Designing an antibody against ABC-three component system middle component 2

How does a binder bury a hydrophobic surface that has lysines scattered through it? Nonpolar side chains favor close cover from water, while a lysine tip needs water or a polar partner. This site, made of helices, strands and loops on the bacterial protein ABC-three component system middle component 2, presents both demands side by side.

Target sequence: MNNNGLFNSLFEMELRTLLLLSVDVKNPYAIERIVALDFISCYAADFSLPHGNLHGENNYKYGEISNRRLLVQQAVKALVLKGLVNVVIGRGYLFSISEQGKMFIKKLENTYAKDYKTIAKAAVKKYRKDSDEEVLALIQYFSLKSLKG

The starting binder is an antibody Fv: VH: DVQLQESGPSLVKPSQTLSLTCSVTGDSITNKLWSWIRKFPGNRLEYMGYVAVGDYILYNPSLKSRISITRDTSKNQYYLDLNSVTTEDTATYYCANSRVAYWGQGTLVTVSA VL: DIVLTQSPATLSVTPGNSVSLSCRASQSILDFLHWYQQKSHESPRLLIKFETELESGIPSRFSGSGSGTDFTLSINSVETEDFGMYFCQQVITSLVTFGGGTKLEIK

Folding the sequences together gives this model.
């Protein structure tokens, strides 16, 4: 199905979102945090995390953040309808993996899913104490820096 | 394409158990969520509950211990049992995939002495 | 529980005119709202997902909008095939809920 050039289909975003939520089951996430941590996990080397960039080197990756947000929203909605993600009401609407989602994830054995999950664990740990706004600001900062050269 | 078909009795006496089957074709029920909904006379819709992967269930609290939703993945079917029915349970019963994206044709069940 | 209140209960319209149907949620549901049409002796038919997403095969005269608590289904130039019941549904909680419906009938 997939190689490094085709990682942003709706199905693939559903999979990555579910994997990301599976590494931090105690903390529901807002859409913005899912978007940010997914981006960081896909381009881990840019953020001084272990592993290379899963999606390769892409000098325009920071310009894609708005399209990524839309795709994450669509993915989260599909996952909620499938019962794999729950909505949690707090400061706004937050999302967490459901018990059904955890059972679904246990069936995933492919190399990409294992690599993504490993990287996502590192990203979650690194930014655990940062607010959603702080993590997004970091991505925006690197986006502006890459455009200015 | 996924098709859903309800089957079961059209007439049930008060105090008995209403039992319905949803037969699913065109997809496996194993890793997805499968719902029961009913429509009362007067057009009020009520979500009854679901069964999902791992046999996880959610029931409408209004139906509490009266409802049971189960599945048999080997037959690609899932089931509704509603205990201790009254005339107020007269409705058209629908099976649906997910949290109500696609509906079966519906089956009218009348509860009457 | 999230309560959806649909209004009006009945809406009479002459074919060719445009109408708007209202659904109000008791709390914000973001855009997690679906619209269904149900004609006599038929199953509900999904028209619009997630407030604005027109389902495949649904005529473009149908559209949706909303503000998180107040949602509108609009039908431009109503056709005779559009008469029937319309329901809104919230899908943000595990226990989904439906509005009471609006009957669209010929004037």
């Amino acid at each position: 199905m997939n190689n490094n050039g085709l990682f942003n289909s709706l199905f693939e975003m559903e999979l990555r979102t579910l994997l990301l939520l599976s590494v931090d089951v105690k903390n529901p996430y807002a859409i913005e945090r899912i978007v940010a941590l997914d981006f960081i996990s896909c381009y881990a080397a840019d953020f001084s995390l272990p592993h290379g960039n899963l999606h390769g080197e892409n000098n325009y990756k920071y310009g894609e953040i708005s399209n990524r947000r839309l795709l994450v929203q669509q993915a989260v909605k599909a996952l909620v309808l499938k019962g794999l993600v729950n909505v949690v009401i707090g400061r706004g609407y937050l999302f967490s993996i459901s018990e059904q989602g955890k059972m679904f994830i246990k069936k995933l054995e492919n190399t990409y899913a294992k690599d993504y999950k490993t990287i996502a664990k590192a990203a979650v740990k690194k930014y655990r104490k940062d607010s959603d706004e702080e993590v997004l600001a970091l991505i925006q900062y690197f986006s502006l820096k890459s455009l200015k050269g | 394409d996924v098709q859903l078909q309800e089957s079961g009795p059209s007439l049930v006496k008060p105090s008995q158990t209403l039992s319905l089957t949803c037969s699913v074709t065109g997809d496996s029920i194993t890793n997805k969520l499968w719902s029961w909904i009913r429509k009362f006379p007067g057009n009020r819709l009520e979500y009854m509950g679901y069964v999902a992967v791992g046999d996880y269930i959610l029931y409408n609290p209004s139906l509490k211990s009266r409802i049971s939703i189960t599945r048999d993945t080997s037959k690609n079917q899932y089931y509704l049992d509603l205990n201790s029915v009254t005339t107020e349970d007269t409705a058209t019963y629908y099976c649906a995939n997910s949290r109500v994206a696609y509906w079966g044709q519906g089956t009218l069940v009348t509860v009457s002495a | 529980d999230i309560v959806l209140t649909q209004s009006p209960a009945t809406l009479s319209v002459t074919p060719g005119n445009s109408v708007s149907l209202s659904c109000r949620a008791s709390q914000s549901i973001l855009d997690f709202l679906h619209w269904y049409q149900q004609k006599s002796h038929e199953s509900p038919r999904l028209l619009i997902k997630f407030e604005t997403e027109l389902e495949s095969g649904i005529p473009s005269r149908f559209s949706g909008s909303g503000s998180g608590t107040d949602f509108t289904l609009s039908i431009n130039s109503v056709e005779t095939e559009d008469f029937g019941m319309y329901f809104c549904q919230q899908v943000i909680t595990s226990l989904v809920t439906f509005g009471g419906g609006t009957k669209l009938e010929i004037k």

HC and LC mark the binder's heavy and light chains, each numbered sequentially and not by an antibody scheme. Residues without either label belong to the target. Every structure, and every verdict on whether a substitution helps, hurts or leaves binding alone, comes from computation and not from measurement. Each mutant is made from and compared with the current lead, initially the starting design.

1. Q: What happens on changing LC Phe50 to Gln, in CDR-L2?

A: The mutant is far less likely to bind, by the model, and is discarded. The phenylalanine lies against Lys77 and Leu81 on a target helix, whereas the mutant has no reliable placement. A polar amide is probably poor cover for a leucine and the hydrocarbon stem of a lysine.

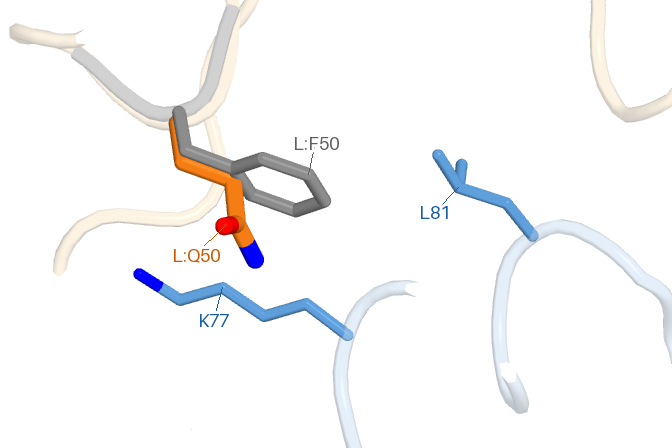
LC Phe50 to Gln, overlaid on the earlier pose near Lys77 and Leu81, with the old side chain gray, the new one orange and target residues blue. Each close-up shows one of several predicted models, with close polar atoms joined by dashes; the text goes by what most predictions agree on, which may be fewer bonds.

2. Q: What about HC Tyr56 to Leu in CDR-H2, together with HC Ser98 to Val in CDR-H3?

A: Binding becomes much less likely in the model, so neither is kept. The tyrosine spreads over Glu99, Gln100 and Met103, and the serine only grazes Leu81. With both replaced, the model cannot dock the antibody with confidence. Losing the broad ring is a plausible cause, but the substitutions are not tested separately.

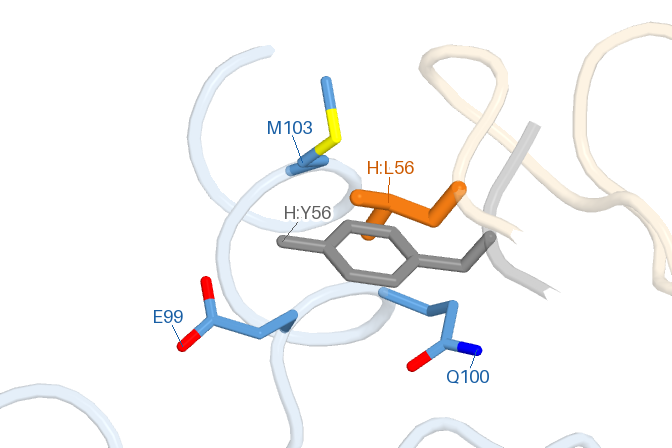
HC Tyr56 to Leu, with Glu99, Gln100 and Met103.

3. Q: How does LC Ile92 to Trp fare in CDR-L3?

A: Its predicted chance of binding falls sharply, and isoleucine stays. That side chain nestles against the strand residues Val87 and Tyr93. Tryptophan gives no trustworthy pose, perhaps because its large, rigid rings do not fit a space suited to a compact hydrophobic group.

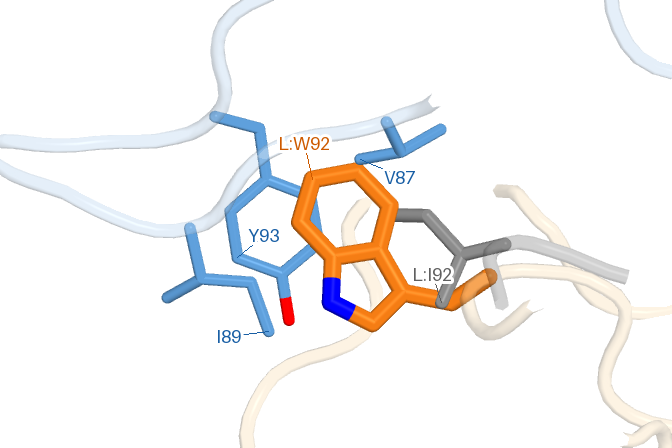
LC Ile92 to Trp, overlaid on the earlier pose beside Val87, Ile89 and Tyr93.

4. Q: And HC Leu33 to Trp, in CDR-H1?

A: The model rates this mutant far less likely to bind, leaving the lead unchanged. Leucine rests on Lys82, whose long stem offers nonpolar surface. No dependable complex emerges with tryptophan, which may crowd the end of that helix.

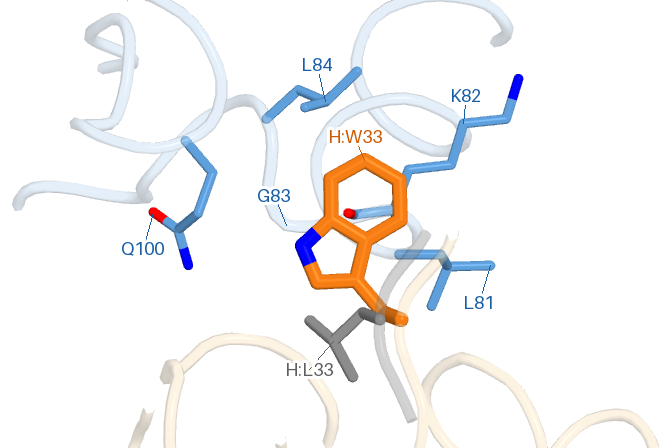
HC Leu33 to Trp, overlaid on the earlier pose among Leu81, Lys82, Gly83, Leu84 and Gln100.

5. Q: What follows from LC Ser28 to Arg, in CDR-L1?

A: This mutant is more likely to bind, by the model, and becomes the current lead. Serine hydrogen-bonds to Tyr93 through its backbone, and arginine also hydrogen-bonds to that residue. Elsewhere, HC Arg99 gains packing against Leu81. The local change is modest, so the benefit may reflect a small shift in how the whole antibody sits.

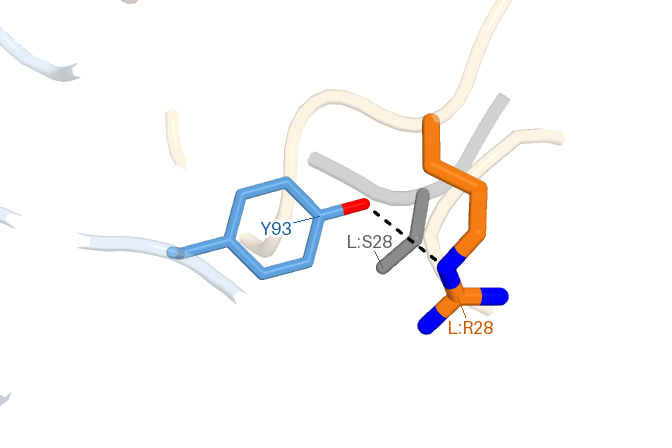
LC Ser28 to Arg, next to Tyr93.

6. Q: Suppose we change HC Thr30 to Ser beside CDR-H1's other residues, and LC Glu53 to Tyr in CDR-L2?

A: The pair is predicted to make binding less likely and is dropped. The threonine brushes Lys107, while serine has no lasting contact. Glutamate and tyrosine both just skim Lys77. Removing a negative charge near that lysine could matter, but such faint contacts explain little, and either substitution may be responsible.

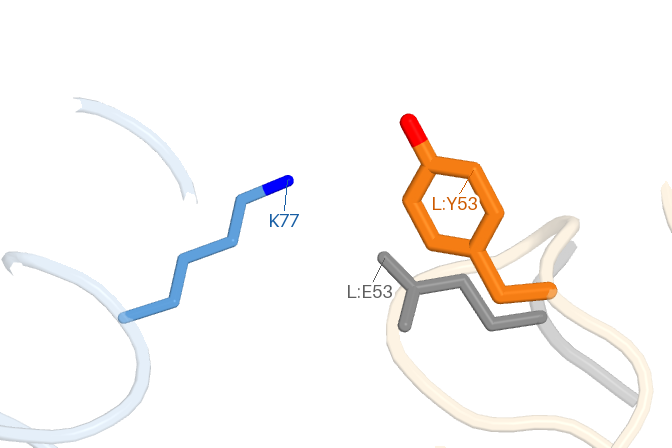
LC Glu53 to Tyr, near Lys77.

7. Q: What of HC Ala101 to Leu in CDR-H3, combined with LC Ser94 to Asp in CDR-L3?

A: The modelled likelihood of binding rises, and both substitutions enter the lead. Alanine has no steady contact, but leucine reaches Leu81, while HC Arg99 gives up its packing there. The serine lightly touches Asn86, and aspartate has no stable partner. Leucine against leucine is an appealing explanation, though the aspartate's share is unknown.

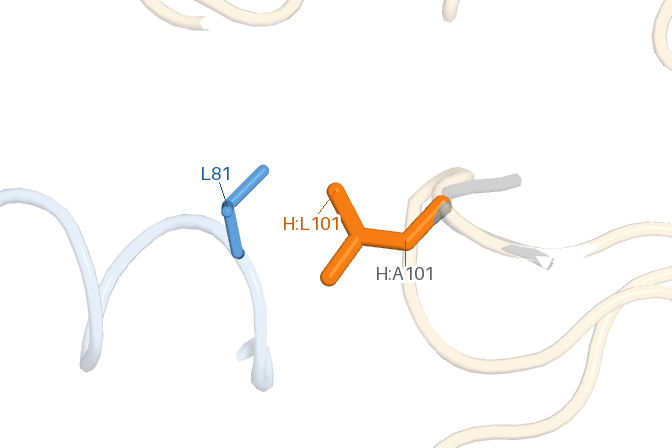
HC Ala101 to Leu, with Leu81.

8. Q: How about LC Ile92 to Gln?

A: By the model, the mutant is less likely to bind, so isoleucine is retained. Glutamine still meets Val87 but loses Tyr93. Farther off, the hydrogen bond from HC Asn31 to Lys107 disappears, as does the packing of HC Tyr50 on Gln100 and HC Leu101 on Leu81. Taken with the tryptophan result, this suggests the position needs both moderate size and nonpolar character.

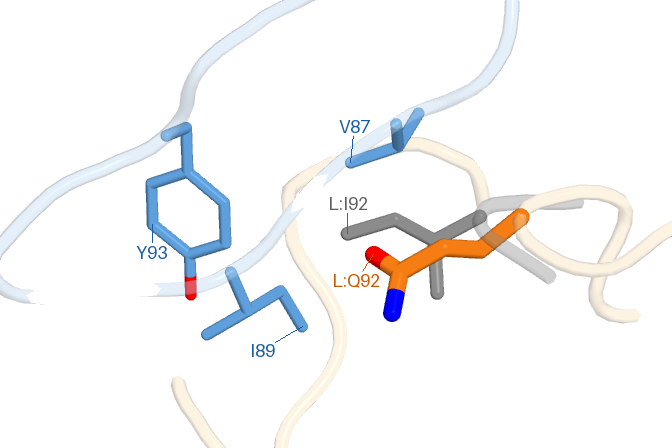
LC Ile92 to Gln, beside Val87, Ile89 and Tyr93.

9. Q: What happens with HC Asn31 to Gln in CDR-H1, plus LC Leu30 to Phe in CDR-L1?

A: The model finds binding less likely, and the lead stands. Glutamine keeps asparagine's contact with Phe104 but not its hydrogen bond to Lys107. Phenylalanine lies on Tyr93 as leucine does, and HC Tyr50 stops packing against Gln100. The longer side chain may misplace the amide, although the phenylalanine cannot be cleared of blame.

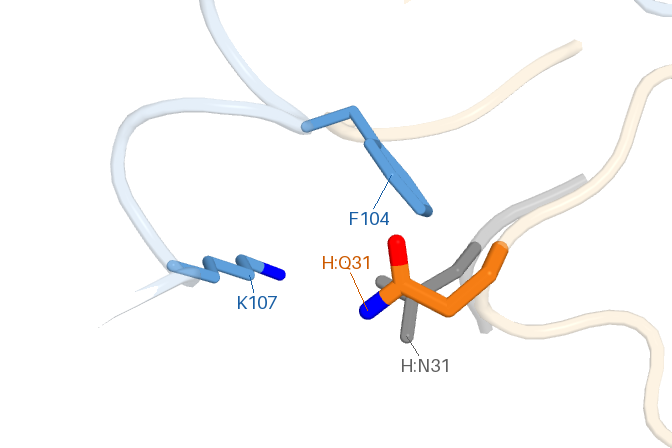
HC Asn31 to Gln, with Phe104 and Lys107.

10. Q: What if we change LC Leu30 to Gly, removing the side chain altogether?

A: The mutant is about as likely to bind as the lead, by the model, and is not adopted. Leucine's packing on Tyr93 gives way to a hydrogen bond between the glycine backbone and the same tyrosine. One interaction apparently makes up for the other.

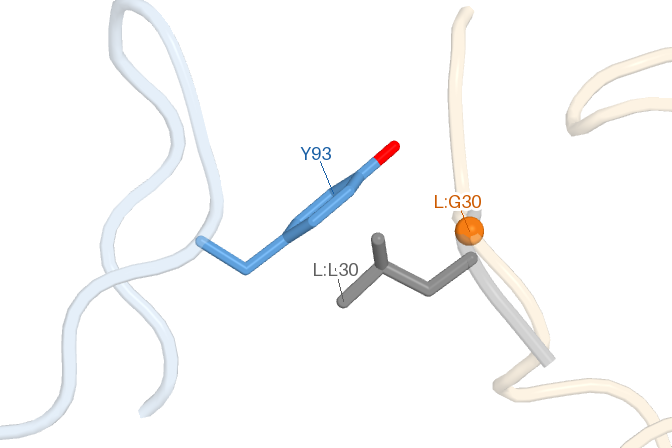
LC Leu30 to Gly, next to Tyr93.

11. Q: How does HC Leu33 to Ala turn out?

A: Predicted binding becomes far less likely, and leucine remains. A methyl group probably cannot replace leucine's cover of Lys82, and the model finds no convincing pose. Since tryptophan also fares badly, an intermediate size seems to suit this spot.

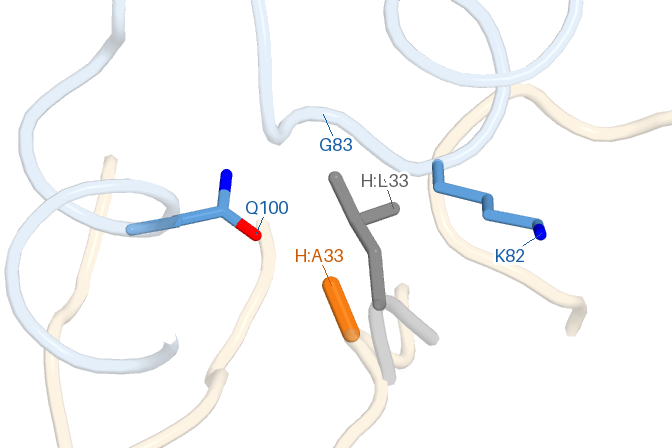
HC Leu33 to Ala, near Lys82, Gly83 and Gln100.

12. Q: What comes of LC Arg28 to Ser, which restores the starting residue?

A: The computed chance of binding is essentially unchanged, and the lead keeps arginine. Here arginine hydrogen-bonds to Tyr93 through its backbone. Serine preserves that bond and adds further hydrogen bonding and packing with the tyrosine. Arginine's earlier advantage therefore seems to depend on the rest of the design, and positive charge does not look essential here.

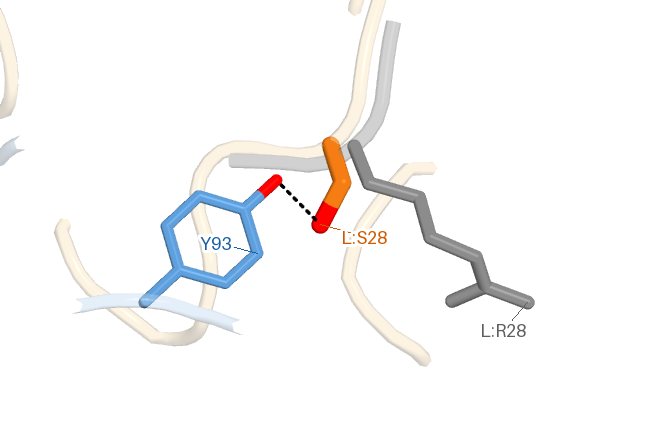
LC Arg28 to Ser, with Tyr93.

13. Q: What about LC Leu30 to Gly together with LC Val91 to Phe, in CDR-L3?

A: Together they make binding more likely in the model, and both are carried forward. Glycine again trades packing for a backbone hydrogen bond to Tyr93. Valine touches Leu81, while phenylalanine covers Val80 as well. HC Ser98 gains a hydrogen bond to the backbone of Leu81, and LC Arg28 to that of Gly90. In exchange, HC Arg99 loses its backbone bond with Leu81, and HC Tyr50 its packing on Gln100. Glycine alone makes little difference to the same lead, so the ring's wider hydrophobic cover probably drives the gain, though the substitutions may cooperate.

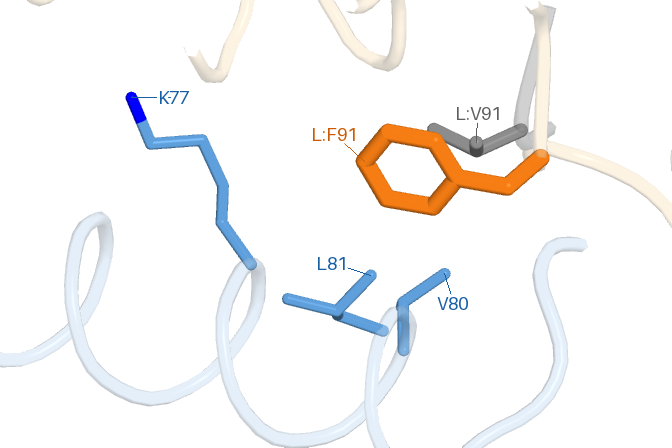
LC Val91 to Phe, with Lys77, Val80 and Leu81.

14. Q: Suppose we pair LC Gly30 to Thr with LC Phe50 to Tyr?

A: This mutant is much less likely to bind, by the model, and is set aside. In the lead, the glycine backbone bonds to Tyr93 and the phenylalanine covers Lys77 and Leu81. The mutant cannot be placed reliably. Threonine might disturb the loop, or tyrosine's hydroxyl might be buried without a partner, and this pairing cannot tell us which.

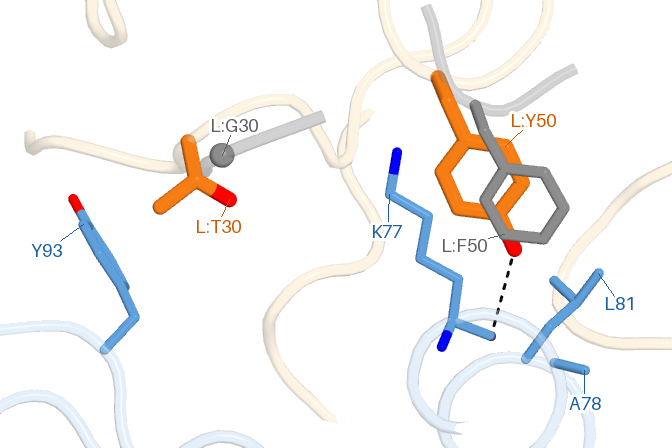
LC Phe50 to Tyr and LC Gly30 to Thr, with Lys77, Ala78, Leu81 and Tyr93.

15. Q: What follows from LC Phe32 to Ile, in CDR-L1?

A: The model's likelihood of binding drops steeply, so phenylalanine is kept. Its ring spans Lys77, Val80, Val87 and Phe95, whereas isoleucine only grazes Val80. LC Arg28 loses its bond to Gly90, and LC Ile92 its packing on Tyr93. HC Tyr50 regains packing on Gln100, but HC Arg71 comes close to the like-charged Lys107. Being hydrophobic is apparently not enough, and the ring's reach from helix to strands seems to matter.

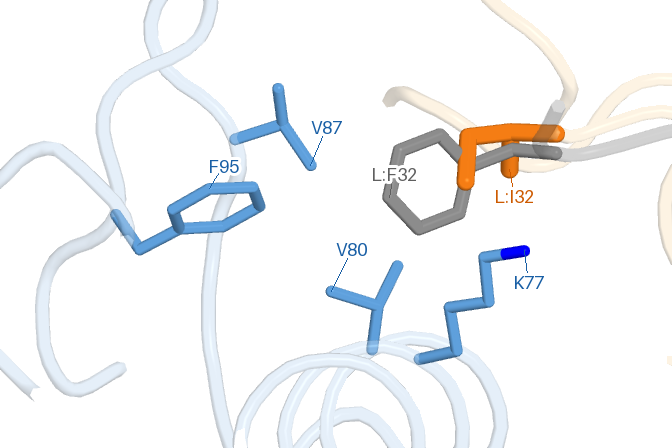
LC Phe32 to Ile, among Lys77, Val80, Val87 and Phe95.

The best design overall is mutant 13, which differs from the start by HC Leu101 and LC Arg28, Gly30, Phe91 and Asp94. By the model it is far more likely to bind than the starting design, and its interface is predicted with moderate confidence.

Final sequence: VH: DVQLQESGPSLVKPSQTLSLTCSVTGDSITNKLWSWIRKFPGNRLEYMGYVAVGDYILYNPSLKSRISITRDTSKNQYYLDLNSVTTEDTATYYCANSRVLYWGQGTLVTVSA VL: DIVLTQSPATLSVTPGNSVSLSCRASQRIGDFLHWYQQKSHESPRLLIKFETELESGIPSRFSGSGSGTDFTLSINSVETEDFGMYFCQQFITDLVTFGGGTKLEIK

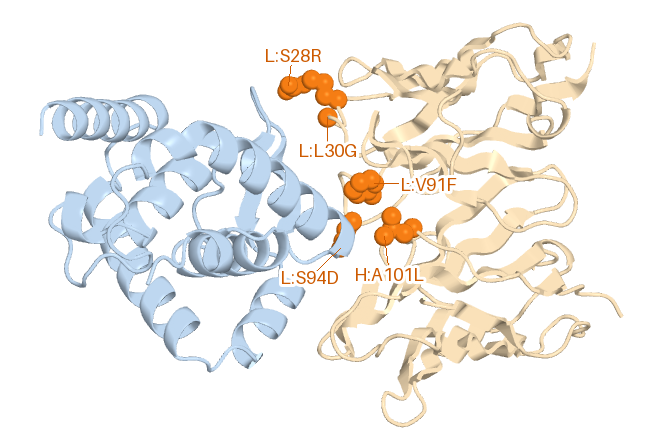
The final complex, with the target pale blue, the binder pale orange and side chains that differ from the start as orange spheres.

So what does this target want? The predictions favor close hydrophobic cover of Val80, Leu81 and the stem of Lys77, supplied by phenylalanines at LC 32, 50 and 91, with HC Leu101 alongside. They favor compact, nonpolar LC Ile92 against Val87, Ile89 and Tyr93. Leucine is preferred at HC 33, although its Lys82 contact is not evident in the final model.

Around this core, the favored design meets polar groups with polar partners. LC Asp31 and Glu53 form salt bridges to Lys77, HC Asn31 bonds to Lys107, and HC Tyr50 to Gln100, while HC Tyr56 covers the neighboring helix surface. HC Ser98 and Arg99 bond to the target backbone at Leu81 and Val80. LC 28 and 30, beside Tyr93, tolerate some variation.

The predictions argue against glutamine at LC 50 or 92, tryptophan at LC 92 or HC 33, and smaller side chains in place of HC Leu33 or LC Phe32.